# Shaping a minibinder against an Enterococcus acetyltransferase

The starting design is a 94-residue minibinder that rests its helices and a long C-terminal loop against its target, the [ribosomal protein bS18]-alanine N-acetyltransferase of Enterococcus.

Target sequence: MYYSKEELPTRQAAKKLWRICDHSYDHGSPWTEKQFDVDLAQETSHYLVLIKEGKWIGFVSYHLVLDEVEITHVVIRKECQQKGYGSQLIDQLIQRVNEQDACQVFLEVRTSNVYAQNLYERKGFNAINRRKKYYSNPQEDGIVMCLTVKEVKQ

Starting binder: MKVESIEDLKRVIKEAFYDGSPERMFRLLIELLEIAVEQKSPEFFFLLRAAIKIFGYRYGDESSEQFYELEEIELEVYRELFGDDEDYFIYPRP

Predicted structure:
Amino acid sequence: MYYSKEELPTRQAAKKLWRICDHSYDHGSPWTEKQFDVDLAQETSHYLVLIKEGKWIGFVSYHLVLDEVEITHVVIRKECQQKGYGSQLIDQLIQRVNEQDACQVFLEVRTSNVYAQNLYERKGFNAINRRKKYYSNPQEDGIVMCLTVKEVKQ
Amino acid sequence: MKVESIEDLKRVIKEAFYDGSPERMFRLLIELLEIAVEQKSPEFFFLLRAAIKIFGYRYGDESSEQFYELEEIELEVYRELFGDDEDYFIYPRP
Repeated sequence: MYYSKEELPTRQAAKKLWRICDHSYDHGSPWTEKQFDVDLAQETSHYLVLIKEGKWIGFVSYHLVLDEVEITHVVIRKECQQKGYGSQLIDQLIQRVNEQDACQVFLEVRTSNVYAQNLYERKGFNAINRRKKYYSNPQEDGIVMCLTVKEVKQ
Repeated sequence: MKVESIEDLKRVIKEAFYDGSPERMFRLLIELLEIAVEQKSPEFFFLLRAAIKIFGYRYGDESSEQFYELEEIELEVYRELFGDDEDYFIYPRP
């Protein structure tokens, strides 16, 4: 089942999201637990969390501002990876943001993260820009990718 | 310009983006950041941070110096509103 941030247990949500990230990335979570608390409280933030039989499998998080979406996380627990959950989360995101009348979806991804880039390309994202030295720890360029959900009106 | 609510802020930003002028949007975002400081409004600031990010996506190639200037001003406003509280500095990206 996919759950929004409003459907999550308020006290535990930031910790559980942090734990998914900490166990999924080679260098641990990019955000602290408190930073998740801060983001969850923002009006513009949205979360889609995949929970099966009480197990938090993964999530996607994004901000919706005007009619544009910025993805901030796409994360699957390491032991659940490469089972199609990442693709399912992106499909669910695309459906949800379309229902929210979004026109464009943006994300940034490390140049070294070829797996994620390929996943996003299969979903219709295209690279539109390269931001030099965007990432740190380690320092690396970022690729900005964009998906058009609805045509921008002229 | 009178911007008193989040809804006023969203409306003003939307109208400026619809116009498609990066120079107007750059000047508007600076003015709105000043309003966020005057009102001591974290809510205005977080919406403006997101709007600055979208400015970079749309205009970053043609207006890269303006985009980087907006990010510098954003950081200055962050420090004015939150001081050294790093819990609100939430943009390391995966």

The binder's helix 1 covers target Leu66, while helix 3 lies across strands bearing target Glu68, Glu70, Phe106 and Glu108. Helix 4 reaches target Arg131, and the terminal loop runs past target Trp31, Lys34, Gln35 and Val38.

All structures and binding outcomes here are computed predictions, untested by experiment. Each mutant is compared with the parent sequence, meaning the best design up to that point. Residues belong to the binder unless marked as the target's.

## 1. Position 89

What does p.Phe89Tyr do in the terminal loop?

The modelled interaction stays about the same, so the parent sequence stands. Both residues hydrogen-bond to target Gln35 through the backbone, which probably explains why an extra side-chain hydroxyl matters little.

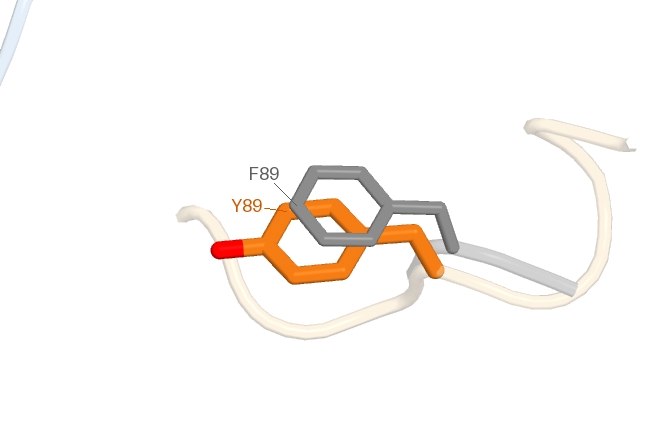
The p.Phe89Tyr site has the old side chain in gray and the new in orange, with no target residue (blue in these close-ups) near enough to draw. In every panel, a dashed line is a polar contact in that particular model; the description keeps to bonds found in a majority of the models.

## 2. Positions 51 and 93

How does the binder respond to p.Ala51Met + p.Arg93Tyr?

The modelled interaction gets stronger, and this mutant becomes the parent sequence. In helix 3, Ala51 has no lasting contact, whereas the longer methionine reaches the hydrophobic target residues Val65 and Leu66. In the loop, position 93 trades a salt bridge with target Glu70 for contact with target Tyr134. Added nonpolar contact may explain the gain, but neither replacement can be credited alone.

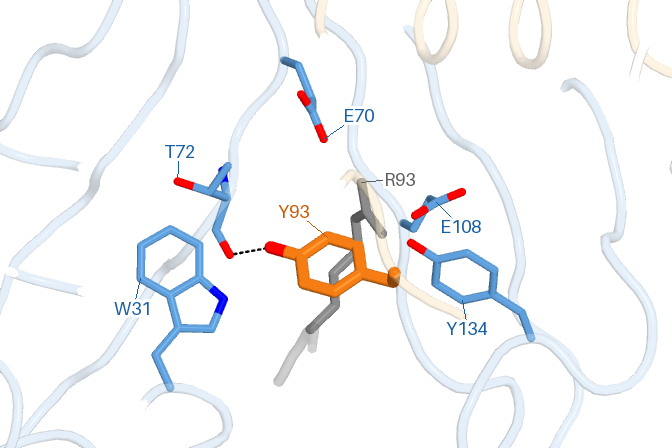
For p.Arg93Tyr, the old binder is overlaid on the new pose near target Trp31, Glu70 and Tyr134.

## 3. Position 92

What follows from p.Pro92Phe in the terminal loop?

Predicted binding hardly changes, and proline stays. Pro92 only grazes target Glu70, Glu108 and Tyr134, and phenylalanine finds no steady partner. Nearby gains and losses may cancel: Tyr91 hydrogen-bonds to target Asp39, while Ile90 lets go of target Val38 and Asp39.

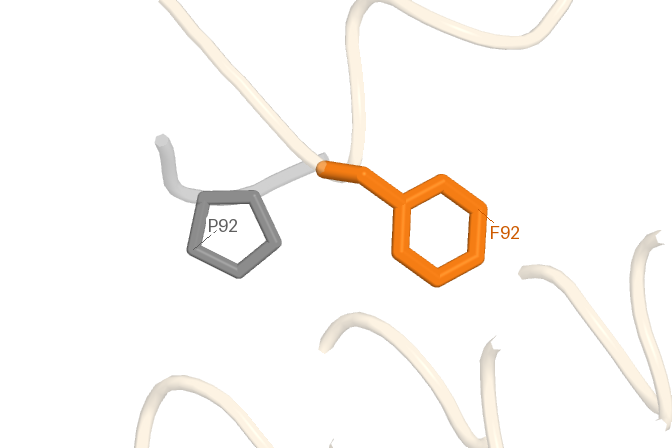
The p.Pro92Phe overlay places the old binder on the new pose, with no target residue close enough to show.

## 4. Positions 71 and 87

How does p.Glu71Gln + p.Asp87Met fare?

The modelled interaction weakens, and both replacements are dropped. In helix 4, Gln71 lacks the glutamate's faint contact with target Arg131. In the loop, Met87 stays against target Lys34 and adds target Val38, which Tyr88 loses. Each replacement removes a negative charge near a positive target residue, so either could be responsible.

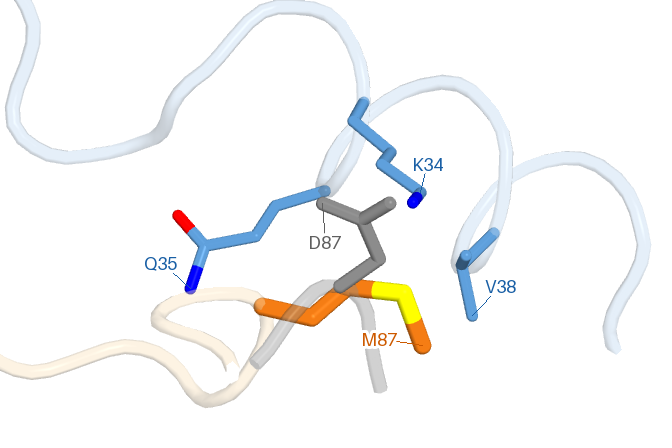
The p.Asp87Met replacement is shown with target Lys34, Gln35 and Val38.

## 5. Position 90

What happens when p.Ile90Val shortens a loop side chain?

The modelled interaction is essentially unchanged, and the parent sequence keeps isoleucine. Ile90 touches target Trp31, Gln35, Val38 and Asp39, while valine retains only target Gln35. The contacts do not explain why that loss is tolerated.

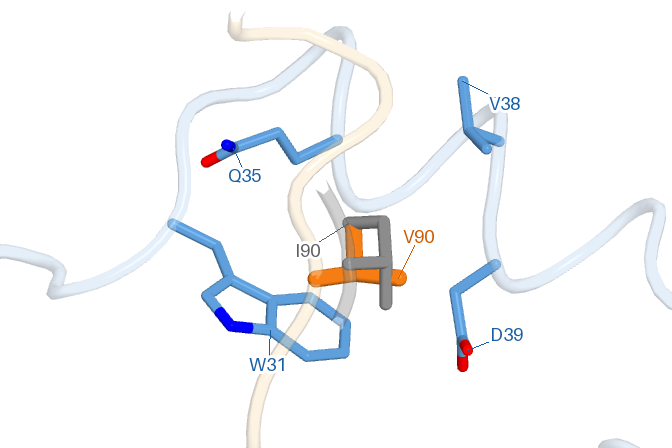
Target Trp31, Gln35, Val38 and Asp39 are drawn around p.Ile90Val.

## 6. Position 53

What is the effect of p.Lys53Gln in helix 3?

The modelled interaction becomes much stronger, and the replacement is carried forward. Glutamine stays against target Glu70 but gives up lysine's salt bridge to target Glu108 and hydrogen bond to target Tyr134. Meanwhile, Arg49 pairs with target Glu70, and Ile54 settles against target Glu70 and Phe106. A shorter, neutral side chain may let its neighbours fit better, outweighing its own lost bonds.

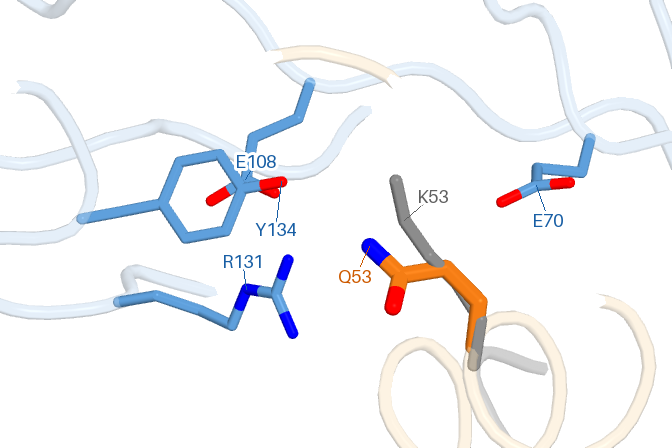
The p.Lys53Gln replacement appears with target Glu70, Glu108, Arg131 and Tyr134.

## 7. Position 42

Does p.Pro42Glu, early in helix 3, make a difference?

It weakens the modelled interaction and is discarded. Neither residue has a steady target contact, so there is no direct explanation. Farther along, Ile54 loses target Glu70 and Phe106, suggesting that proline may help position the helix.

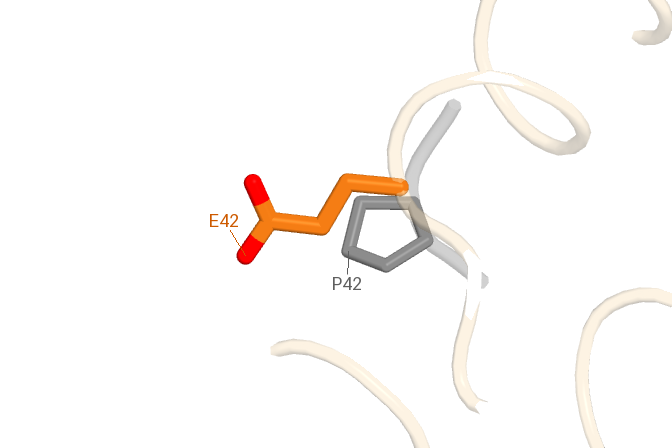
The p.Pro42Glu site has no target residue within drawing distance.

## 8. Position 90

What does p.Ile90Pro do in the terminal loop?

The modelled interaction gets far weaker, so isoleucine remains. Its contacts with target Trp31, Gln35, Val38, Asp39 and Gln42 give way to a backbone hydrogen bond with target Trp31, and Arg49 and Ile54 lose contacts too. Since valine sheds contacts without a clear penalty in an earlier parent sequence, proline's constraint on the backbone may be the greater problem.

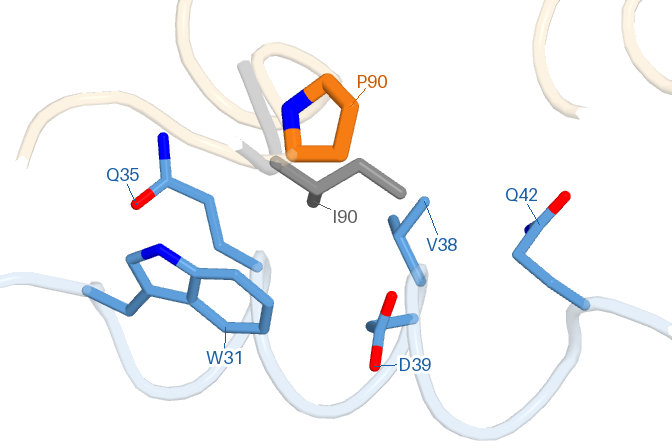
The p.Ile90Pro replacement is drawn with target Trp31, Gln35, Val38, Asp39 and Gln42.

## 9. Position 18

How does p.Tyr18Met in helix 1 compare with the parent sequence?

Predicted binding is about level, and tyrosine is retained. Methionine loses a hydrogen bond to target Asp67 and contact with target Val152, while Ile13 gains target Leu66. The tyrosine's contacts appear dispensable or readily offset.

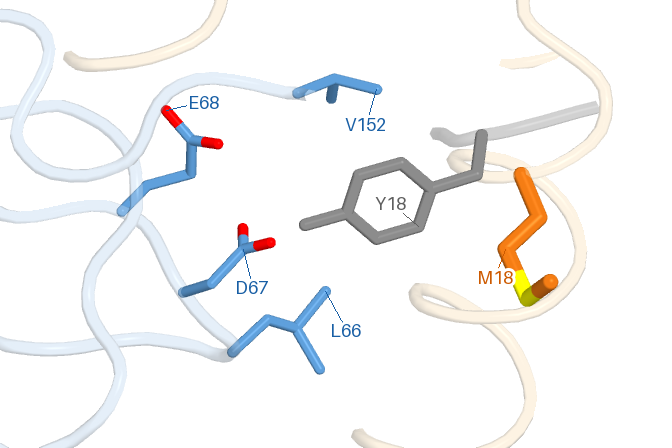
Target Leu66, Asp67, Glu68 and Val152 accompany p.Tyr18Met.

## 10. Positions 62 and 88

What comes of the loop replacements p.Glu62Pro + p.Tyr88Glu?

The result is a much weaker modelled interaction, and neither is kept. Glu62 brushes target Arg131 and Lys132, whereas proline rests against the arginine. Glu88 preserves tyrosine's contact with target Val38 and adds a salt bridge to target Lys34. However, the bridges from Lys10 to target Glu43 and from Arg49 to target Glu70 disappear. Either replacement might disturb the wider fit.

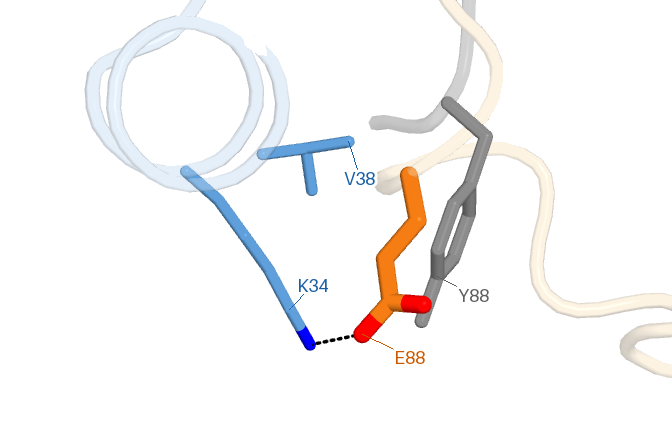
The p.Tyr88Glu replacement is shown beside target Lys34 and Val38.

## 11. Position 57

What is the outcome of p.Tyr57Arg in helix 3?

The modelled interaction weakens sharply, so tyrosine stays. Tyr57 lies against target Phe106, Glu108, Arg131 and Val144. Arginine keeps only the phenylalanine contact and forms a salt bridge with target Glu68. A flexible, charged chain seems a poor substitute for a broad ring on this partly hydrophobic surface.

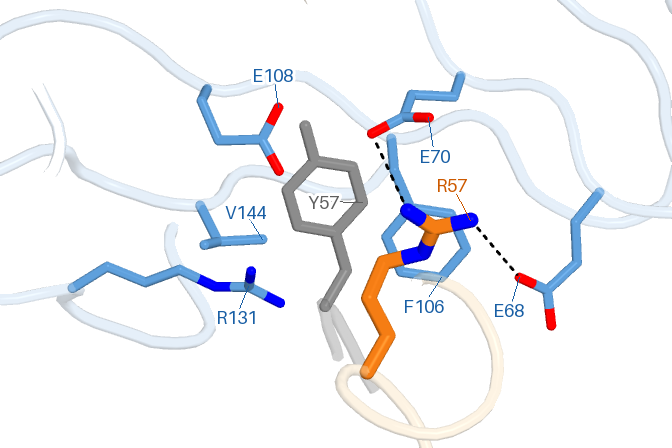
The view of p.Tyr57Arg includes target Glu68, Phe106, Glu108, Arg131 and Val144.

## 12. Position 93

How does the terminal loop take p.Tyr93Glu?

Predicted binding is far weaker, and the mutant is set aside. Tyrosine only skims target Thr72 and Tyr135, while glutamate contacts target Pro30. Both Ile54 and Arg58 lose target Phe106. The local contacts hardly explain so large a drop, though added negative charge may suit this acidic face poorly.

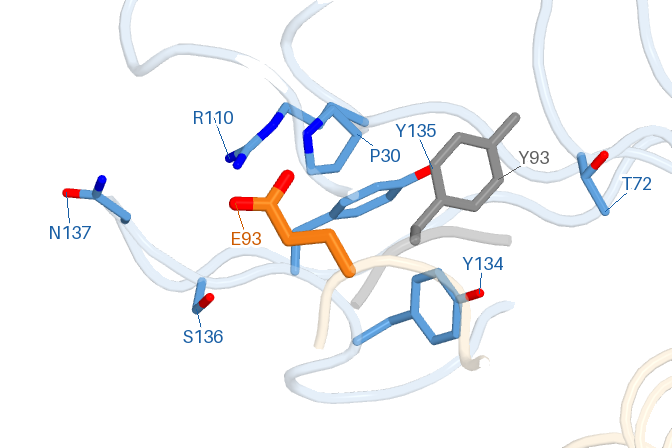
The p.Tyr93Glu site is pictured with target residues including Pro30, Thr72, Arg110 and Tyr135.

## 13. Position 87

What does the loop replacement p.Asp87Tyr bring?

It makes the modelled interaction much weaker, and aspartate remains. Asp87 sits against target Lys34, whereas tyrosine merely grazes target Gln35. Lys10 also loses its salt bridge to target Glu43. A small acidic residue may be preferred beside the target's lysine, consistent with the earlier mutant containing Met87.

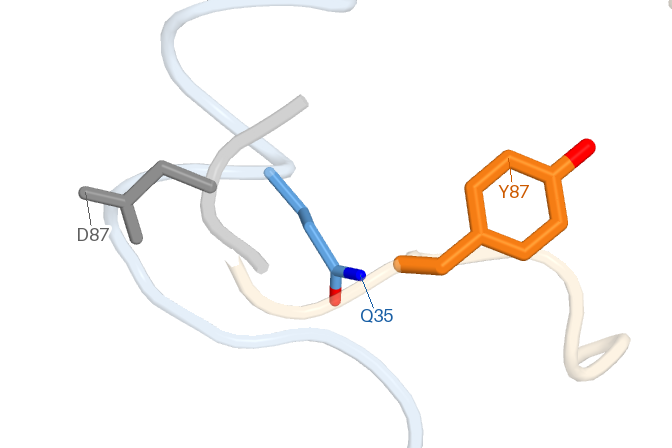
For p.Asp87Tyr, the old binder is superimposed on the new pose beside target Gln35.

## 14. Position 53

Where does p.Gln53Arg in helix 3 lead?

The modelled interaction becomes far weaker, so glutamine is kept. Arginine retains contact with target Glu70, adds a salt bridge to it and hydrogen-bonds to target Tyr134. Yet it approaches the positive target Arg131, and Arg49 and Ile54 lose target Glu70. With lysine also predicted to be inferior, a long, positive side chain here probably competes with its neighbours.

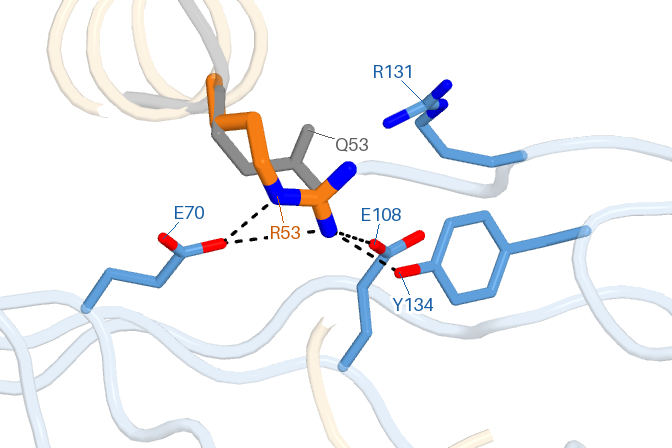
Target Glu70, Glu108, Arg131 and Tyr134 frame p.Gln53Arg.

## 15. Position 17

What happens with p.Phe17Lys in helix 1?

The modelled interaction strengthens, and lysine enters the parent sequence. Phenylalanine leans on target Leu66 and Glu68. Lysine keeps the latter contact and forms salt bridges with target Asp67 and Glu68, while Ile13 takes up target Leu66. Matching the charge of this acidic patch plausibly explains the gain.

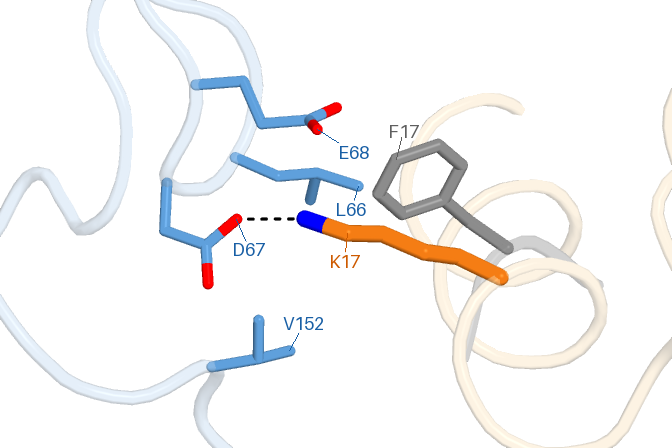
The p.Phe17Lys replacement appears with target Leu66, Asp67, Glu68 and Val152.

## What the target wants from a binder

The best design carries p.Phe17Lys + p.Ala51Met + p.Lys53Gln + p.Arg93Tyr. Its interface is confidently predicted, and its modelled interaction is far stronger than the starting design's.

Final binder: MKVESIEDLKRVIKEAKYDGSPERMFRLLIELLEIAVEQKSPEFFFLLRAMIQIFGYRYGDESSEQFYELEEIELEVYRELFGDDEDYFIYPYP

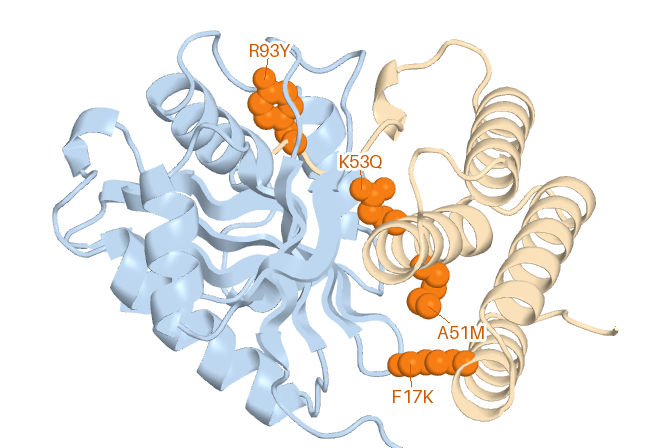
The final complex shows the target in pale blue and the binder in pale orange, with changed side chains as orange spheres.

The predictions favor a helix 3 with aromatic Tyr57 and hydrophobic Ile54 over target Phe106, and neutral Gln53 beside target Glu70. Around this core, positive side chains meet acidic ones: Lys17 at target Asp67 and Glu68, Arg49 at target Glu70, and Lys10 at target Glu43, though only Lys17 is tested directly. Met51 and Tyr93 are favored as a pair. In the terminal loop, the models prefer branched, hydrophobic isoleucine or valine at 90 and aspartate at 87, with more freedom at 89 and 92.

The predictions argue against lysine or arginine at 53, arginine at 57, proline at 90, glutamate at 42 or 93, and Pro62 combined with Glu88. A new salt bridge appears worthwhile only when the surrounding fit survives.